# Designing a minibinder against a SnoaL-like domain-containing protein

Target sequence: MKKILFAFALLPLALSACSQDPNKPAAAVTAKTLNALSASQQAEQNKKIVVDFYEGVFLKHQVKAYADRYIGDQYIQHNPHVPDGKAPFVDYFTGHFKENPEAKSVIKRAVAEGDLVFLHVHSTQNAQDRGVAIVDIFRVENGKIVEHWDVQQQVPEQSANSNTMF

Starting binder sequence: MRREELLEEALRKGPSDEEMLETLRRFRDEVLKEGGDPSDMFYEFSKFLKENPEYLEANPNAYEIASEVVEEWRERLE

In silico complex, binder last:
């Protein structure tokens, strides 16, 4: 009996180890499909790595511990006001949170594609600070954070709309 | 404060790399004298540059030189 593949959305559908179709082996899932699932799973893993790092540093103020855990041998910096490297990162934020113990950066959105993770962030120095909207971008390589970019926008006192920047 | 004057001296006039290194060693010594550590030195230096971005433009090697002084200090603590 011939099966009709009218569900075009399932074009490589044909598909189980128990199939009685001898021309459709149990591994009918293509290498391209497996690669796509692996890439999606890797991007999700990268996002989890960056979120855990970010919260450990910017909410828990455990700067050295989380930098040592997650920053790789390289930490390439694209912010023109910030040097490369893990040691400068640790030294700066250790001092910063000592001076500003109420400082925090709250993740509003996180997305990942390939080896990049984008965070939309609200950063404040204390409860009275309107703060800064930040997009932080990280590259993850072999489970380590190795590269960073950012852009920032001050949260103004007045807005042309009734929505937040978040 | 003497510490802020040393940071201005290290950065304002666009000194040679050697002059900046020597002035930042003096800045380190003031931080140490007041009970600070290497990360305190680096944070204060970095904060000063962020508040005065024209100094970084004039001194593109400033972070490299400051990191050298921080590393010298850390090696002495071992």
């Amino acid at each position: 009996m011939k099966k009709i593949l009218f569900a075009f959305a399932l074009l490589p559908l044909a598909l189980s180890a128990c199939s009685q179709d001898p021309n459709k082996p149990a591994a009918a899932v293509t290498a391209k499909t497996l690669n796509a699932l692996s890439a999606s799973q890797q991007a999700e893993q990268n996002k989890k790595i960056v979120v855990d790092f970010y919260e450990g540093v910017f909410l828990k103020h455990q700067v050295k511990a989380y930098a040592d855990r997650y920053i790789g041998d390289q930490y390439i910096q694209h912010n023109p006001h910030v040097p490369d490297g893990k040691a400068p990162f640790v030294d700066y934020f250790t001092g910063h949170f000592k001076e500003n113990p109420e400082a925090k950066s709250v993740i509003k959105r996180a997305v990942a594609e390939g080896d990049l993770v984008f965070l939309h962030v609200h950063s404040t120095q204390n409860a009275q600070d309107r703060g800064v909207a930040i997009v932080d971008i990280f590259r993850v390589e072999n489970g380590k954070i190795v590269e960073h970019w950012d852009v920032q926008q001050q949260v103004p006192e007045q807005s042309a709309n009734s929505n937040t920047m978040f | 404060m003497r510490r802020e004057e040393l940071l201005e001296e290290a950065l304002r006039k666009g000194p040679s790399d050697e002059e900046m290194l020597e002035t930042l060693r003096r800045f380190r010594d003031e931080v140490l004298k007041e009970g600070g550590d290497p990360s305190d030195m680096f944070y204060e230096f970095s904060k000063f540059l962020k508040e005065n971005p024209e100094y970084l433009e004039a001194n593109p090697n400033a972070y490299e030189i400051a990191s050298e002084v921080v590393e010298e200090w850390r090696e002495r603590l071992e």

Every structure and binding outcome here is a computed prediction, not a measurement.

## Variant 1

Q: What do F42A, K47R and R74M do to the starting binder?

A: They are predicted to weaken binding greatly and are dropped. Originally, F42 rests against target P88 and D91, while K47 and R74 form salt bridges with target E99 and D91, respectively. The variant cannot be placed reliably on the target. Losing an aromatic ring and a positive charge could explain this, but no mutation can be singled out.

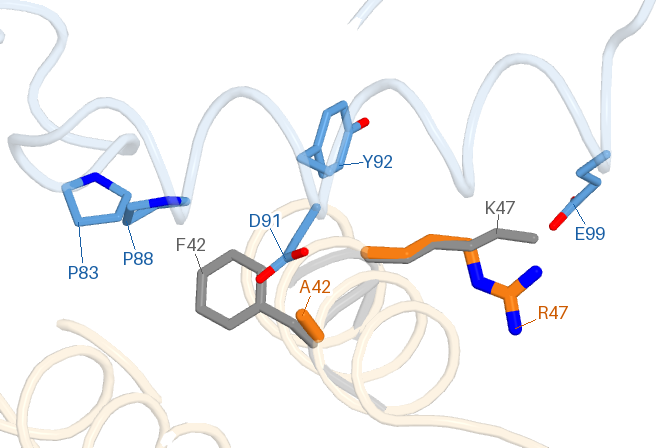
F42A and K47R overlaid on the earlier pose near target P88, D91 and E99, with old side chains gray, new ones orange and target residues blue. In every panel, a dashed line is a polar contact in that particular model; the description keeps to bonds found in a majority of the models.

## Variant 2

Q: How does the binder fare with K50M, in helix 3?

A: The predicted effect is positive, making this the best design so far. Both lysine and methionine lie against target Y92. Methionine is similarly long and flexible but uncharged, so it probably makes a better nonpolar partner for the tyrosine ring.

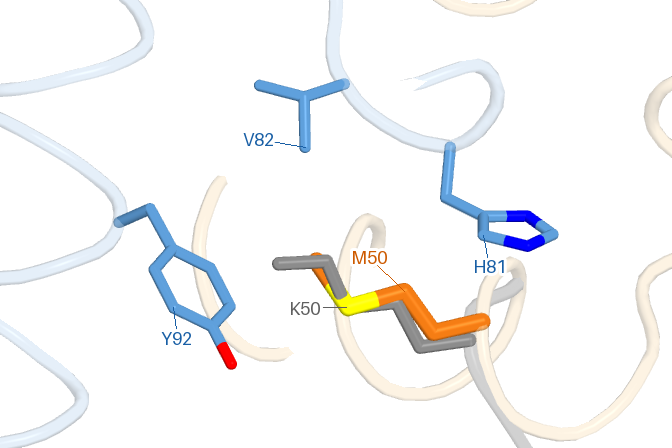
K50M with target H81, V82 and Y92.

## Variant 3

Q: What happens when D37M, S39A and P53L are added?

A: The calculation strongly disfavors them, and none is kept. Beforehand, binder loop residue D37 pairs with target K98, S39 sits against target D91 and T94, and P53 grazes target H81. Afterward, no dependable binding arrangement emerges, so changes in polar contacts cannot be separated from any effect of replacing proline in helix 4.

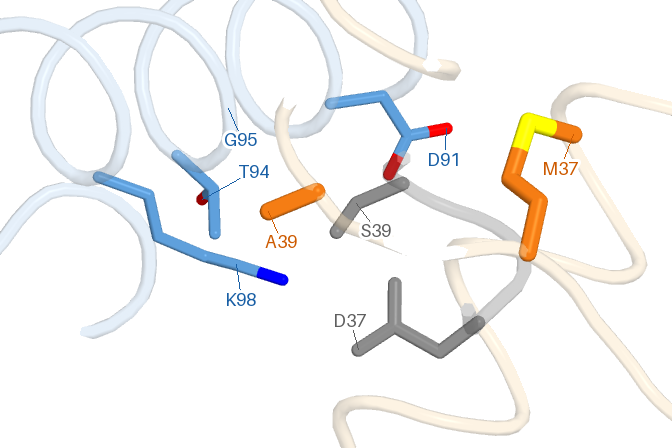
S39A and D37M overlaid on the earlier pose near target D91, T94 and K98.

## Variant 4

Q: What is the effect of M20T in binder helix 2, with S67I and E75R in helix 5?

A: Binding is predicted to strengthen, and all three join the best design so far. Whereas S67 has no lasting target contact, I67 nestles against target P88, and binder F42 also gains contact with target Y92. Positions 20 and 75 stay off the interface. Hydrophobic isoleucine meeting a proline ring is a plausible cause, though S67I is not tested alone.

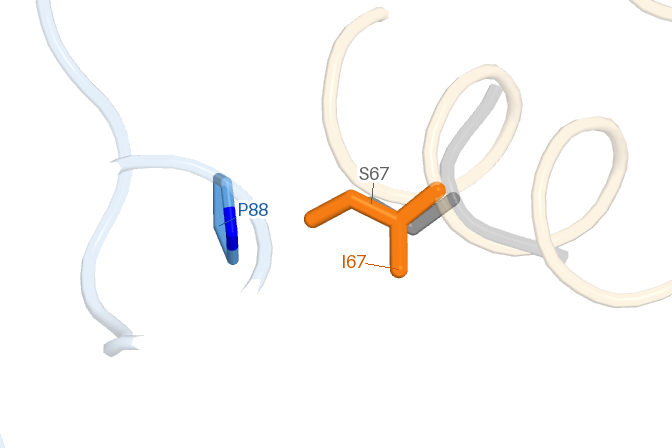
S67I with target P88.

## Variant 5

Q: How do T23A, E44A and E68Q affect the design?

A: Their predicted effect is negative, so they are discarded. These positions, in binder helices 2, 3 and 5, have no persistent contact with the target before or after. The contacts leave the result unexplained.

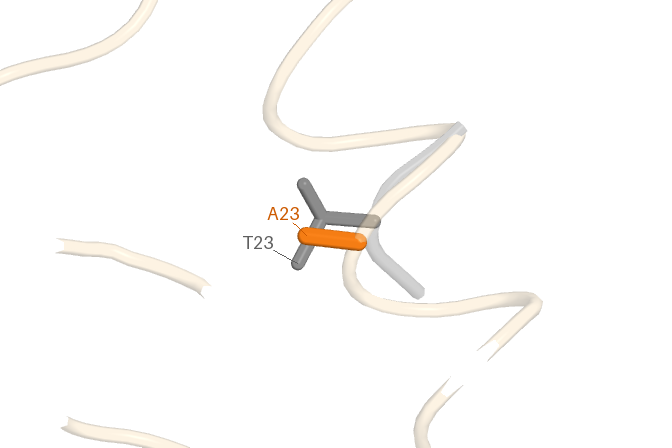
T23A, with no target residue close enough to show.

## Variant 6

Q: Does L49I, in binder helix 3, make a difference?

A: It is predicted to weaken binding, and leucine stays. Neither side chain consistently reaches the target, so contacts offer no explanation. Isoleucine branches closer to the backbone and may suit the helix or its internal packing less well.

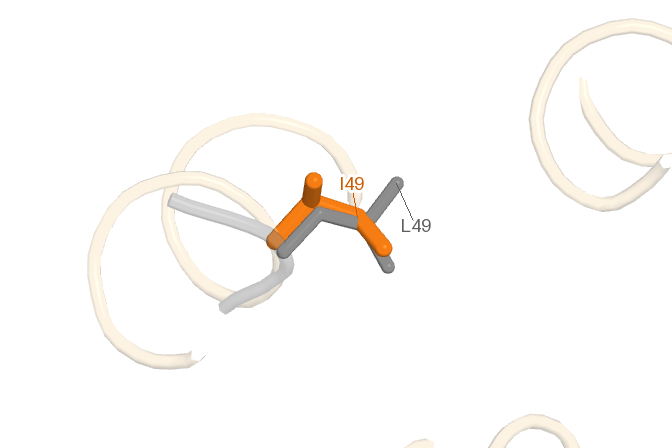
L49I, with no target residue in range.

## Variant 7

Q: What does E68Q do by itself?

A: Predicted binding is essentially unchanged, and the mutation is not adopted. Neither glutamate nor glutamine at this helix 5 position engages the target, and the charge appears dispensable.

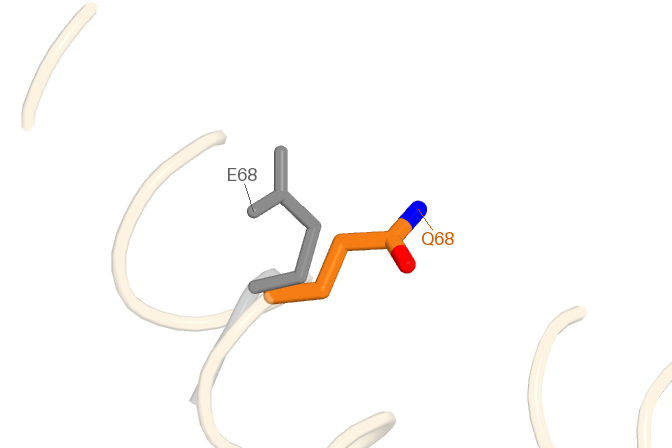
E68Q, with no target residue near enough to draw.

## Variant 8

Q: What follows from combining L32E, V70T and E78Q?

A: The calculation has no clear preference, so the best design so far stands. Binder positions 32 and 78 remain outside the interface. In helix 5, valine and the similarly shaped threonine at position 70 each only brush target D91, consistent with a neutral result.

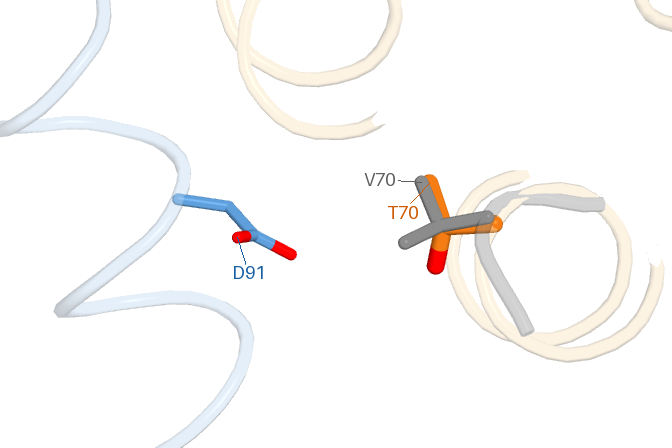
V70T with target D91.

## Variant 9

Q: How does E44A fare alone?

A: It is disfavored by the calculation and left out. Neither residue holds a target contact, so the cause is unclear; glutamate might support binder helix 3 or the overall charge balance. With E68Q neutral alone, E44A could account for variant 5, although T23A remains untested separately.

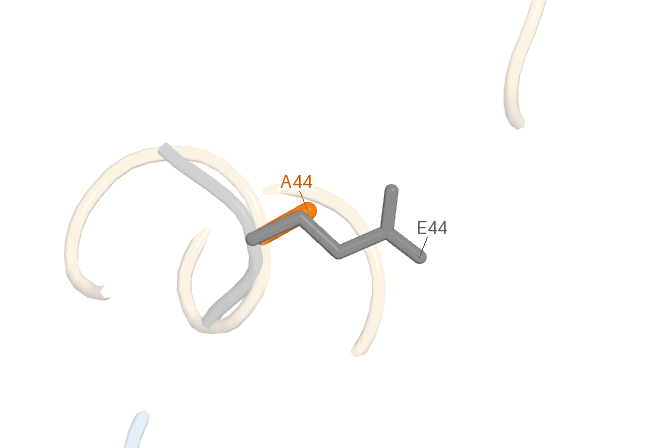
E44A, with no target residue close enough to show.

## Variant 10

Q: What do M50E, Y63W and R74K do together?

A: They are predicted to weaken binding and are not carried forward. Charged E50 gives up methionine's contact with target Y92. In helix 5, W63 still meets target P83 but loses tyrosine's packing against target H81 and its hydrogen bond to that residue's backbone. K74 preserves the salt bridge to target D91.

Elsewhere, binder I67 gains contact with target P83, but binder K47 loses its bridge to target E99, and binder E71 approaches the like-charged target D91. Several of these changes may contribute to the decline.

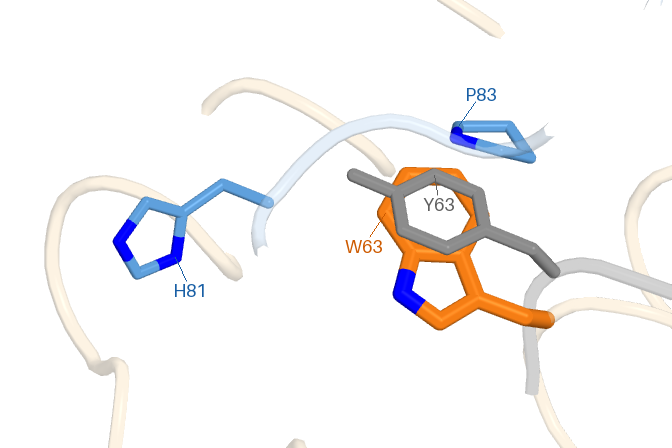
Y63W with target H81 and P83.

## Variant 11

Q: How does the design respond to D40Y, K47L and I67F?

A: The predicted effect is strongly negative, and all three are dropped. The model finds no trustworthy placement for this variant. It lacks the charges that let binder D40 and K47 pair with target K98 and E99, and phenylalanine may be too bulky where I67 meets target P88. Their individual effects are unresolved.

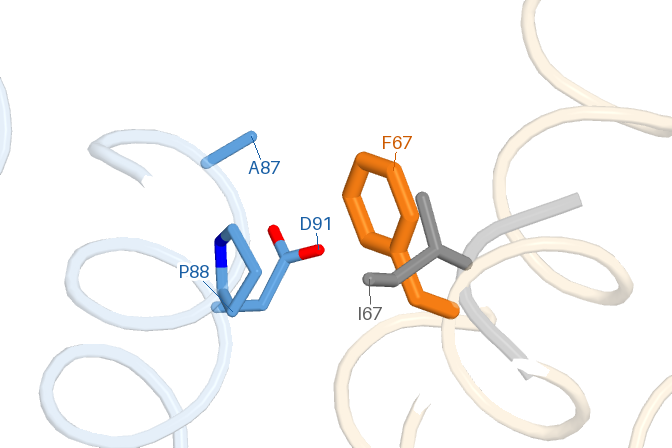
I67F with target A87, P88 and D91.

## Variant 12

Q: What happens with D37S, in a binder loop?

A: Predicted binding stays about level, and D37 is retained. Serine loses the salt bridge to target K98 without forming a replacement contact. That bridge may be expendable because binder D40 also pairs with K98.

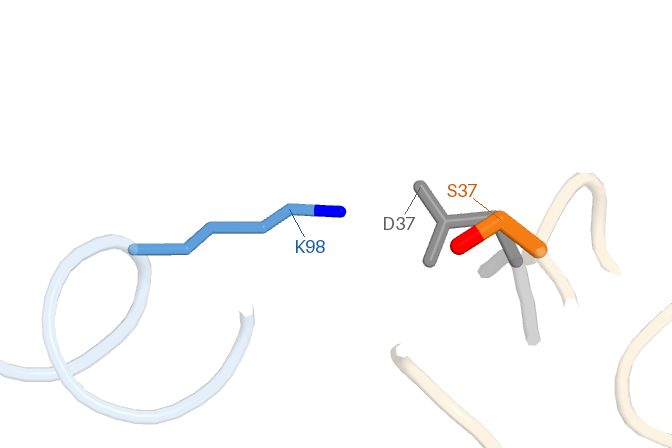
D37S with target K98.

## Variant 13

Q: What about D37T at the same position?

A: The predicted effect is again neutral, and the mutation is not kept. Threonine also gives up the bridge to target K98, while binder S39 gains a hydrogen bond to target D91. Both replacements suggest that position 37 does not need a negative charge.

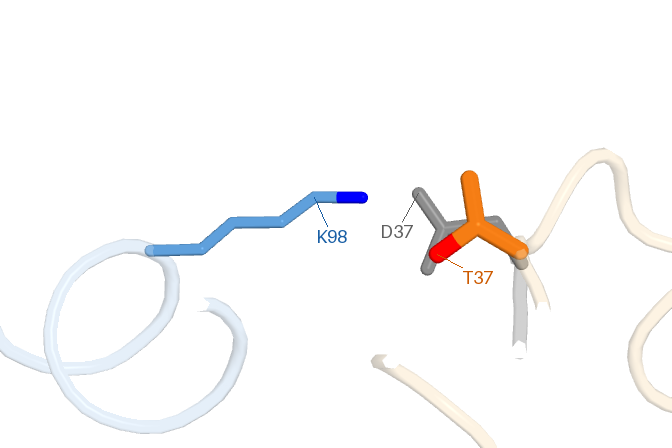
D37T with target K98.

## Variant 14

Q: What is the effect of L56S, in binder helix 4?

A: The calculation disfavors it, so leucine remains. A glancing contact with target P80 disappears, while binder I67 gains one with target P83. These small shifts hardly explain the outcome; a small polar residue may instead loosen the binder's own packing.

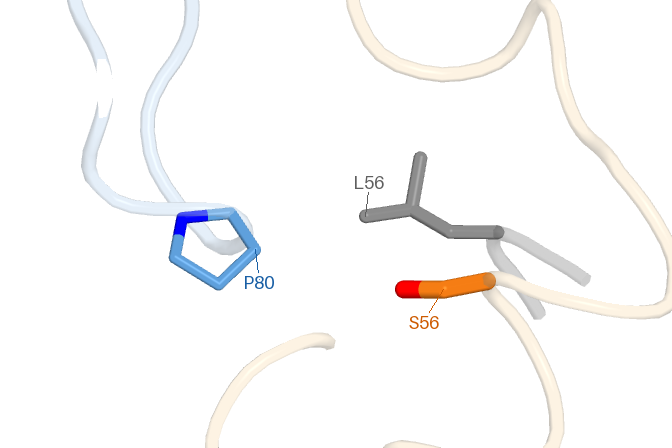
L56S with target P80.

## Variant 15

Q: How do Y43T, M50E and Y63I fare together?

A: Binding is predicted to weaken sharply, and the set is discarded. In the best design so far, Y43 in helix 3 lies across target Y92, G95, H96 and E99 and hydrogen-bonds to H96. M50 meets target Y92, and Y63 meets target H81 and P83. The variant's position on the target is uncertain, but shorter, branched side chains probably cannot replace the tyrosines, and glutamate adds charge at a nonpolar contact.

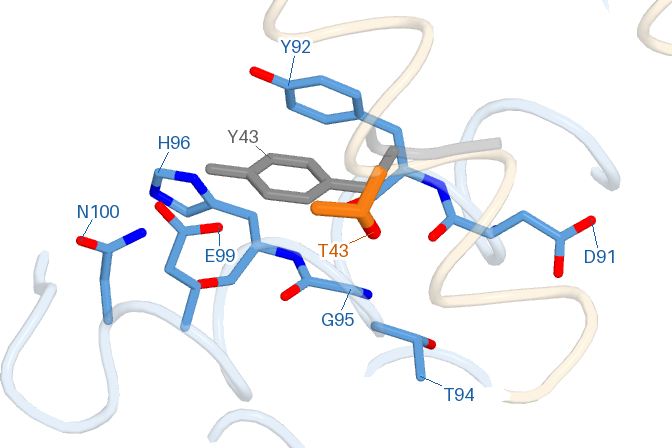
Y43T overlaid on the earlier pose near target Y92, G95, H96 and E99.

## Variant 16

Q: What results from D40E, F42L and Y43W, all in binder helix 3?

A: They are heavily disfavored by the calculation and are not adopted. Beforehand, D40 pairs with target K98, F42 contacts target P88, D91 and Y92, and Y43 covers the adjoining helical surface. No reliable complex is predicted afterward. Each mutation broadly preserves chemical character, which suggests that size and shape matter for at least one of these positions.

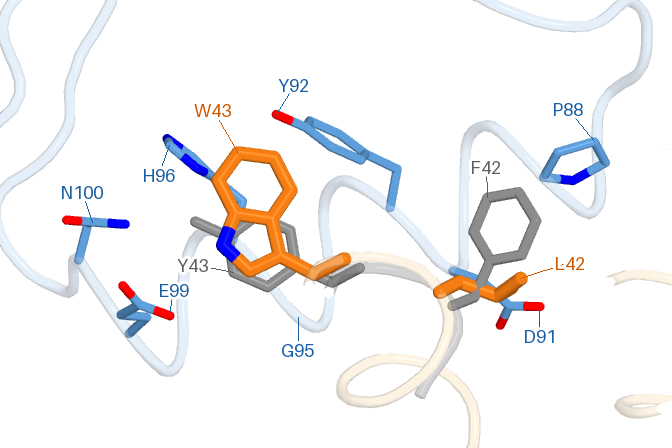
Y43W and F42L overlaid on the earlier pose near target P88, D91, Y92 and H96.

## The final design

The overall best is variant 4, carrying M20T, K50M, S67I and E75R. It is predicted to bind far better than the starting design, and its interface is modelled with confidence.

Final binder sequence: MRREELLEEALRKGPSDEETLETLRRFRDEVLKEGGDPSDMFYEFSKFLMENPEYLEANPNAYEIAIEVVEEWRRRLE

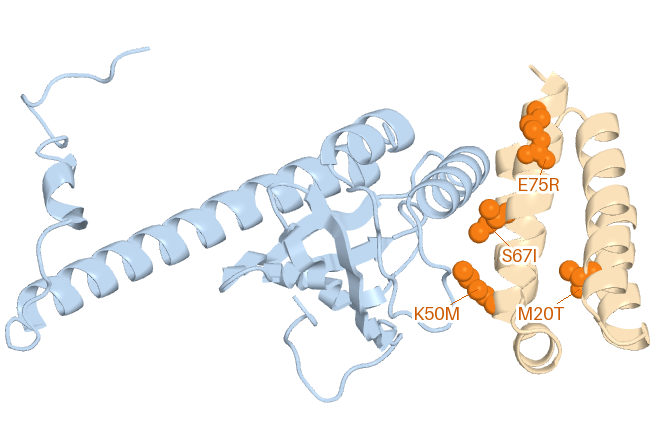
The whole final complex, with the target pale blue, the binder pale orange and side chains that differ from the start as orange spheres.

## What this target wants from a binder

The predictions favor aromatic and nonpolar side chains against the target's helical surface from P88 to E99. Binder helix 3 supplies F42, Y43 and uncharged M50 around target Y92, with small S39 and S46 also touching that surface. Helix 5 places aliphatic I67 against target P88, and Y63 against the target loop at H81 and P83, where tyrosine offers both packing and a hydrogen bond. Of these choices, only M50 is supported by an isolated mutation.

The favored design also matches charges: binder D40 with target K98, binder K47 with target E99, and binder R74 with target D91. The charges of binder D37 and E68 appear optional.

The calculations argue against combined mutations that reshape the interface aromatics or strip away several polar contacts, and both combinations containing M50E fare poorly. They also favor keeping binder E44, L49 and L56, even though these have little or no contact with the target.